# A nanobody against a Streptomyces RidA family protein

The target was a RidA family protein from Streptomyces: MTAEVRKVVTGAPWEDQFGYSRAVRLPNGLVLVSGCTSVVGGQIAGGGPYEQAMNSFNVAFGALKQLDMGPEHVVRTRMYITHARDVDEVGRAHKELFDSVRPAASMIIVSGFVDPSLVVEVEVEAFRGDAA

The starting nanobody, numbered sequentially along its chain, was: QVQLVESGGGLVQVGGSLRLSCVVSGSSGFGGIIGWYRQAPGKRREMVADIYYNGDADYAGSVKGRFTISRDNAKKTSYLQMNNVKPEDTGVYYCRLESASSYWGQGTQVTVSS

Here is the predicted structure of the unmutated complex.
């Protein structure tokens, strides 16, 4: 049985510049998705914390889909936010997306992100242990 | 409770156009991925198109260039614009809201006549 690591590479400039992938899938069925932020039409898009969280998770879901995974396979989420007052809106987005599977989750306040219009970044880990 | 209702199906001539709508109601269940699927008699349900909250879309190869999916997040509605329809597009069209769980509509019939 061949043990291969599968990767998602989107062609974004930072992937090549800093040497990372959008996501990786290990042979055992574990998937790690790099941090995702709000993107609309291929561009960083601001908006409120709920909208940014949804856009960010949807970027992660696109990567999962390329690795034969979906939101139902998410077992871990991390939500990084810049303002404590945004916890409830980001939490509401998370509950809306994941209440049926309830992954292990963290909400962490950070000093900022590389683009100042961003107030949310997320990362996910997914697992699918089927023999296929 | 999330409900999805499709509309806009009907009879359409080969080469014609039809626009399907999917309205999502209930509590805030519209943040997931919206998909359109179809099922022809005797076949399994197949993906036609899906669209992410941010508007990015993917299409099945058989409909790419002919169908366009869109969503209006404020109206909690997705649209499937079907252009240049073919007989093989005949079937029941379902919308799906996918988060960690999936929600399906009851479907709307599309029949392409020659």
């Amino acid at each position: 049985m061949t043990a291969e690591v599968r990767k998602v590479v989107t062609g974004a400039p930072w992937e090549d510049q800093f040497g990372y992938s959008r996501a990786v899938r290990l042979p055992n069925g574990l998937v790690l998705v790099s941090g995702c932020t709000s993107v609309v039409g291929g561009q960083i898009a601001g908006g409120g914390p709920y909208e940014q969280a949804m856009n960010s998770f949807n970027v992660a879901f696109g990567a999962l889909k390329q690795l034969d995974m979906g939101p139902e396979h998410v077992v871990r989420t991390r939500m990084y936010i810049t303002h404590a007052r945004d916890v409830d809106e980001v939490g509401r987005a998370h509950k809306e997306l994941f209440d049926s599977v309830r992954p292990a989750a963290s909400m962490i306040i950070v000093s900022g992100f590389v683009d100042p219009s961003l107030v949310v970044e997320v990362e996910v880990e997914a697992f699918r242990g089927d023999a296929a | 409770q999330v409900q999805l209702v499709e509309s806009g199906g009907g009879l359409v001539q080969v080469g014609g156009s039809l626009r399907l709508s999917c309205v999502v109601s209930g509590s805030s269940g519209f943040g997931g991925i919206i998909g359109w699927y179809r099922q022809a008699p005797g076949k399994r349900r197949e993906m036609v198109a899906d669209i992410y909250y941010n508007g990015d879309a993917d299409y099945a190869g058989s409909v790419k260039g002919r169908f366009t999916i869109s969503r209006d997040n404020a109206k909690k509605t997705s649209y499937l614009q079907m252009n240049n329809v073919k007989p093989e597009d005949t079937g029941v069209y379902y919308c799906r809201l996918e988060s960690a769980s999936s929600y399906w509509g009851q479907g709307t019939q599309v029949t392409v006549s020659s």

Every structure and outcome here came from computational prediction, and none was measured in an experiment.

## CDR2 and CDR3 against the target helices

The first design combined Y53->S and A100->R and was predicted to bind far more weakly than the starting nanobody, which remained the template. Binder Y53 had rested against target M54 and N58, while binder A100 had nestled against target F98 and V101 and shared a backbone hydrogen bond with target L97. The variant could not be placed reliably. Loss of the ring or crowding by arginine might have been responsible.

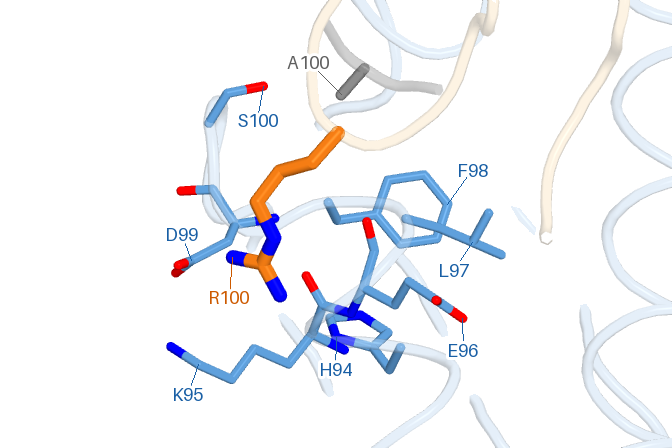
A100->R laid onto the earlier pose near target L97, F98 and S100, with the old side chain gray, the new one orange and target residues blue. Only one of the repeated predictions is pictured each time, with dashes for its possible hydrogen bonds; the text counts only contacts that most of the models share.

With D58->E and A100->T, the modelled interface deteriorated sharply. Binder D58 had formed a salt bridge with target K65. Glutamate kept that charge, whereas threonine added a branch next to the backbone that had bonded to target L97. The branch was a plausible culprit, but no dependable complex emerged to show it.

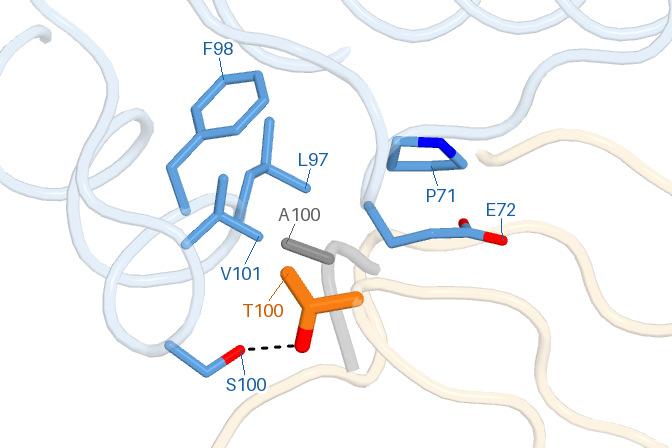
A100->T beside target L97, F98 and V101.

## CDR1 and CDR2 around target N55 and N58

G29->S with N54->A was predicted to strengthen binding greatly, and this design became the template. Binder G29 had hydrogen-bonded through its backbone to target E96; serine bonded to that residue's backbone. Binder N54 had bonded to the backbone of target V39 and touched V40, whereas alanine made a backbone hydrogen bond to target N55.

Elsewhere, binder D56 settled against target V40, and binder E98 exchanged a like-charge encounter with target E72 for a salt bridge to K65. The benefit may have come from this wider adjustment, and neither mutation could be credited alone.

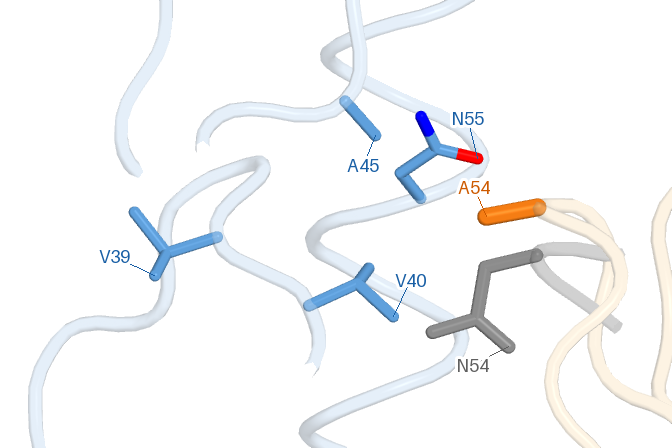
N54->A among target V39, V40, A45 and N55.

Predicted affinity fell steeply with Y53->R and A54->G. In the template, binder Y53 lay against target E51, M54 and N58, and the backbone of binder A54 bonded to target N55. The variant's position was uncertain. Arginine may have been a poor substitute for a ring against methionine, and glycine may have loosened the loop.

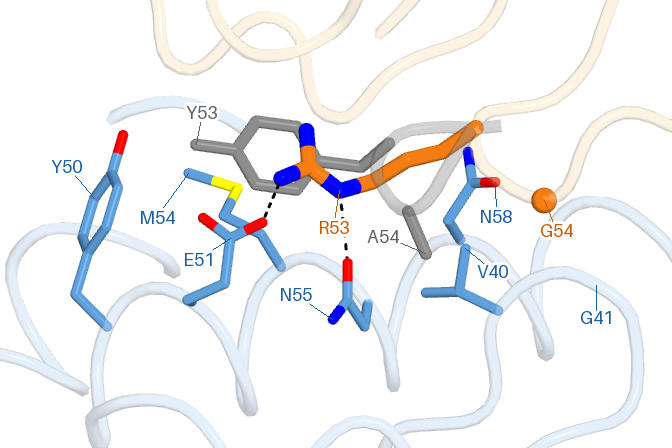
Y53->R and A54->G near target E51, M54, N55 and N58.

The design carrying G32->I and D50->E had a much weaker modelled interaction. Binder G32 had only grazed target N58 and L97, and binder D50 had paired with target K65. No trustworthy arrangement was found. Possibly isoleucine lacked room, or the longer acid misaligned the salt bridge.

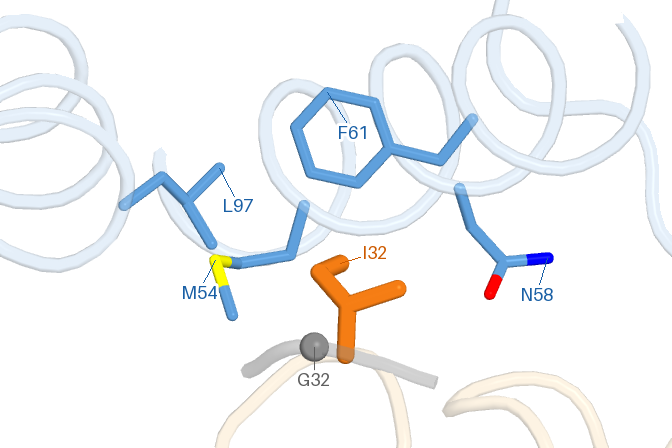
G32->I near target N58, F61 and L97.

G31->M and G32->R were predicted to weaken binding severely. The backbone of binder G31 had hydrogen-bonded to target N58, which the neighbouring glycine lightly touched. The new contacts could not be established, but both designs that replaced G32 fitted the idea that this stretch needed glycine's small size or conformational freedom.

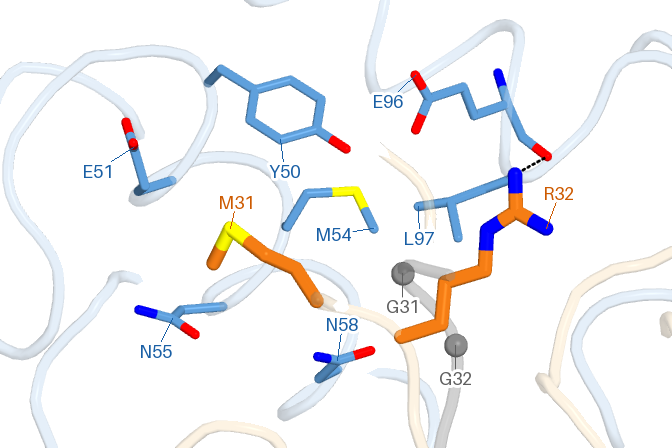
G31->M and G32->R beside target M54, N58 and L97.

## The hydrophobic surface at target F61 and L97

After I33->G and A100->G, predicted affinity was far lower. Binder I33 had covered target F61, and binder A100 had fitted against target P71, F98 and V101. Removing both side chains presumably sacrificed hydrophobic contact, although the resulting complex was too uncertain to interpret.

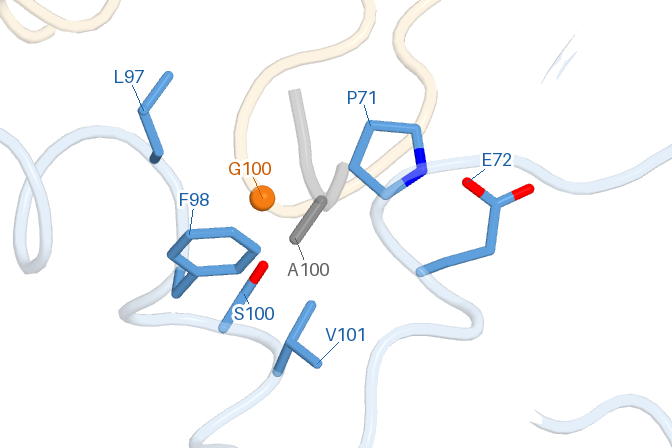
A100->G near target P71, F98 and V101.

Pairing S29->T with I33->T made the modelled interaction much weaker. The template's hydrogen bond from binder S29 to target E96 and its contact between binder I33 and target F61 gave way to an unresolved binding mode. Threonine kept a hydroxyl at position 29, but at 33 it was smaller and more polar, perhaps a poor partner for an aromatic ring.

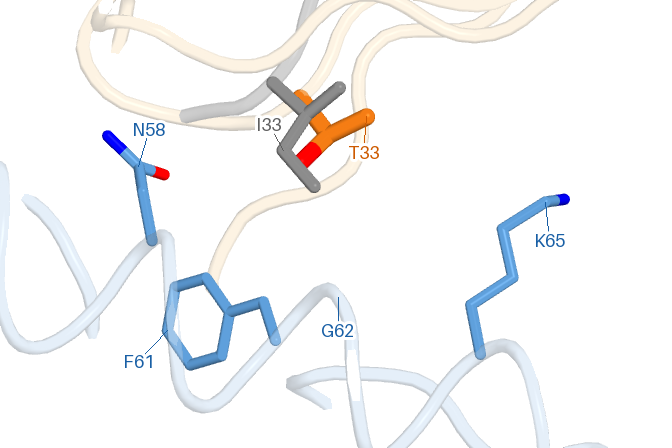
I33->T facing target F61, G62 and K65.

A design with S29->N, I33->L and S99->I was predicted to bind far more weakly. The original residues had contacted target E96, F61 and L97, respectively, and their replacements could not be located with confidence. Keeping position 33 hydrophobic was not sufficient in this combination, though any of the mutations could have caused the loss.

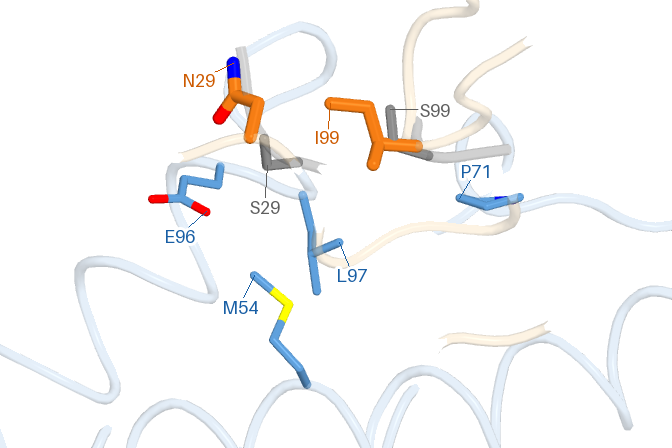
S99->I and S29->N near target P71, E96 and L97.

## CDR3 and the edges of the interface

D58->E, E98->L and A100->Q together increased predicted affinity, giving a new template. Binder position 58 went from no steady contact to brushing target K65. Binder L98 gave up the salt bridge to target K65 and instead lay against K65 and P71, whose hydrocarbon portions suited leucine.

Where alanine had offered a methyl group, binder Q100 reached along target L97, F98 and D99. It hydrogen-bonded to target S100 and the backbones of E96 and S100, while its own backbone bonded to that of target E72. Glutamine's amide suited these polar groups and may have offset contacts lost by binder Y53, S99 and S101, though its contribution was not isolated.

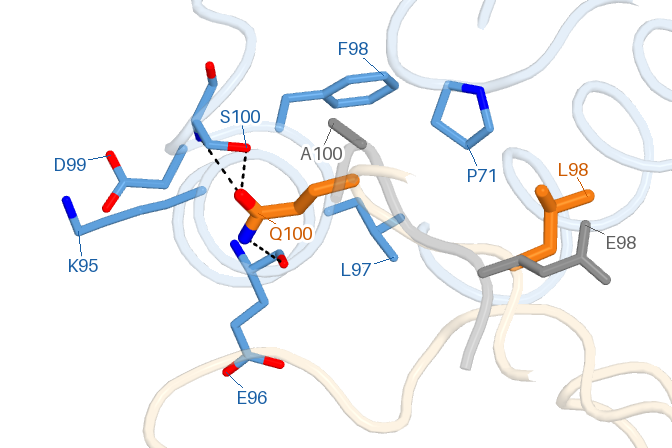
A100->Q and E98->L with target P71 and the stretch from K95 to S100.

The modelled interface deteriorated with S29->G and A54->H. Binder S29 had leaned on target E96, which glycine scarcely reached. Histidine touched target A45 and N55 but lacked alanine's backbone hydrogen bond to N55. Either loss might have outweighed the added packing.

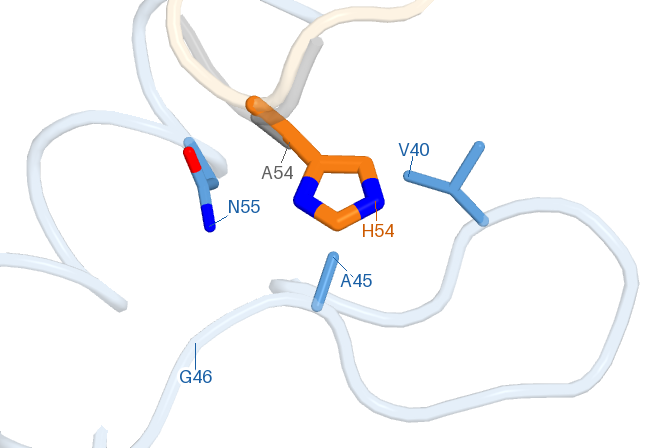
A54->H near target V40, A45 and N55.

A54->N with Q100->S produced a large decrease in predicted affinity. Asparagine bonded to the backbone of target V39 again, replacing alanine's bond to target N55, and binder D56 left target V40. Serine bonded to target L97 and touched F98 and V101, but lacked glutamine's bonds to target E96 and S100. Binder L98 also lost target K65. The shorter side chain probably could not span the polar site, although the asparagine may have mattered as much.

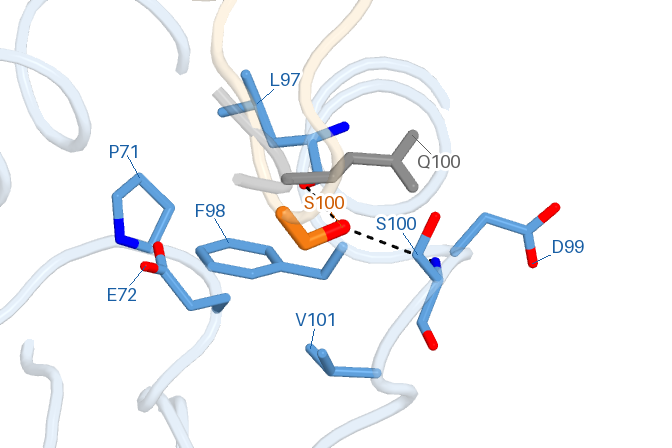
Binder Q100->S beside target L97, F98, S100 and V101.

With S28->V and S101->G, the nanobody was predicted to bind more tightly and became the template. Neither residue at binder position 28 made steady contact, and position 101 only skimmed the target before and after, so direct contacts did not explain the result. Glycine may have let CDR3 resettle: a backbone hydrogen bond to target E72 passed from binder Q100 to S102. Target K65 also gained packing from binder I33 and a salt bridge from binder E58.

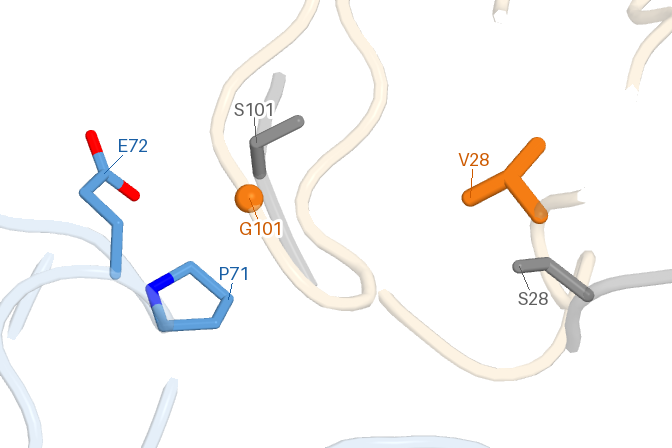
S101->G and S28->V, with target P71 and E72.

## CDR2 beside the target V40 loop

Y52->I and Y53->F weakened the modelled interaction. Binder Y52 had lain against target N58 and G62, whereas isoleucine met V40 and N58. Phenylalanine preserved binder Y53's contacts with target M54 and N58, which suggested, without proving, that position 52 was the more disruptive change. Binder I33 and E58 both lost their hold on target K65.

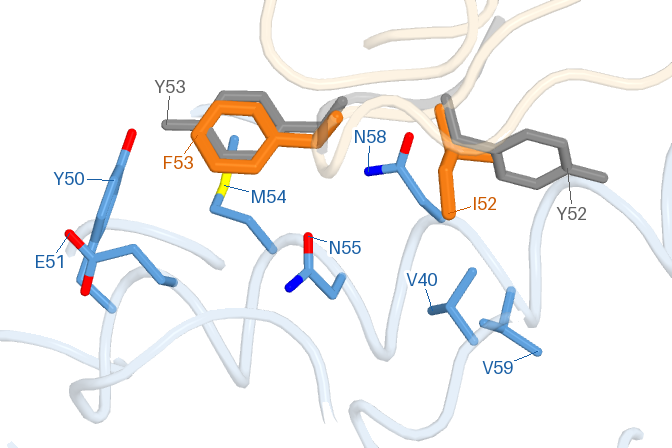
Y53->F and Y52->I near target V40, M54 and N58.

Predicted affinity decreased with A54->V and G101->R. Binder position 54 shifted from target V40 to A45 and N55, and arginine pressed against target E72, which glycine had merely grazed. Again binder Y52 left target G62, and binder I33 and E58 lost their interactions with target K65. The larger side chains may have nudged the nanobody along that helix.

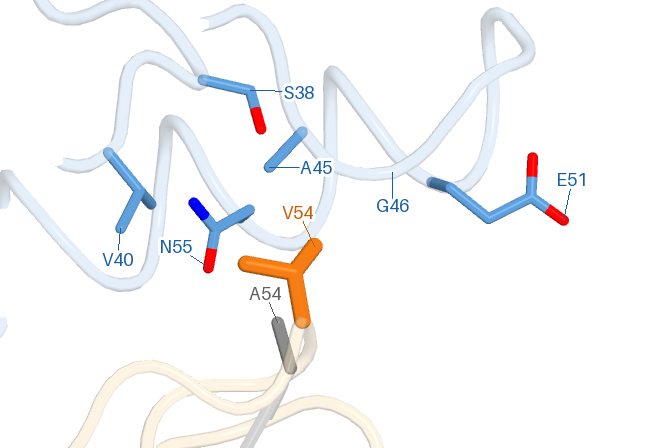
A54->V among target V40, A45 and N55.

## What the target wants from a binder

The best design carried S28->V, G29->S, N54->A, D58->E, E98->L, A100->Q and S101->G, and was predicted to bind far more tightly than the start, with a confidently modelled interface.

Its sequence was: QVQLVESGGGLVQVGGSLRLSCVVSGSVSFGGIIGWYRQAPGKRREMVADIYYAGDAEYAGSVKGRFTISRDNAKKTSYLQMNNVKPEDTGVYYCRLLSQGSYWGQGTQVTVSS

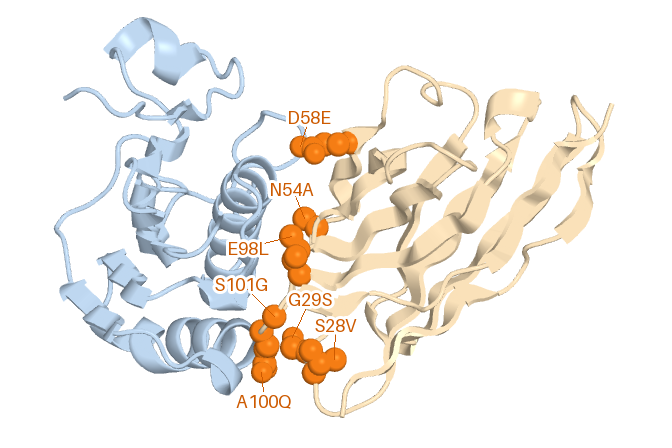
The whole final complex, with the target pale blue, the binder pale orange and side chains that differ from the start as orange spheres.

Because mutations always came in groups, preferences at single positions remained inferences. Along the target helix from M54 to K65, the predictions favored binder glycines at 31 and 32, isoleucine at 33 against target F61, and tyrosines at 52 and 53 around target N58. Target K65 was best served by both acidic and hydrophobic partners: binder D50 and E58, with I33 and L98.

At the edges, the predictions favored binder S29 against target E96, and a small A54 with D56 beside target V40. In CDR3 they favored glutamine at 100 to bond along target E96 to S100, followed by a flexible G101 and by S102 bonding to target E72.

They disfavored designs that added bulk at binder 31, 32 or 54, replaced I33 or the tyrosines, put arginine, threonine, glycine or serine at 100, or gained peripheral contacts while loosening the grip on target K65.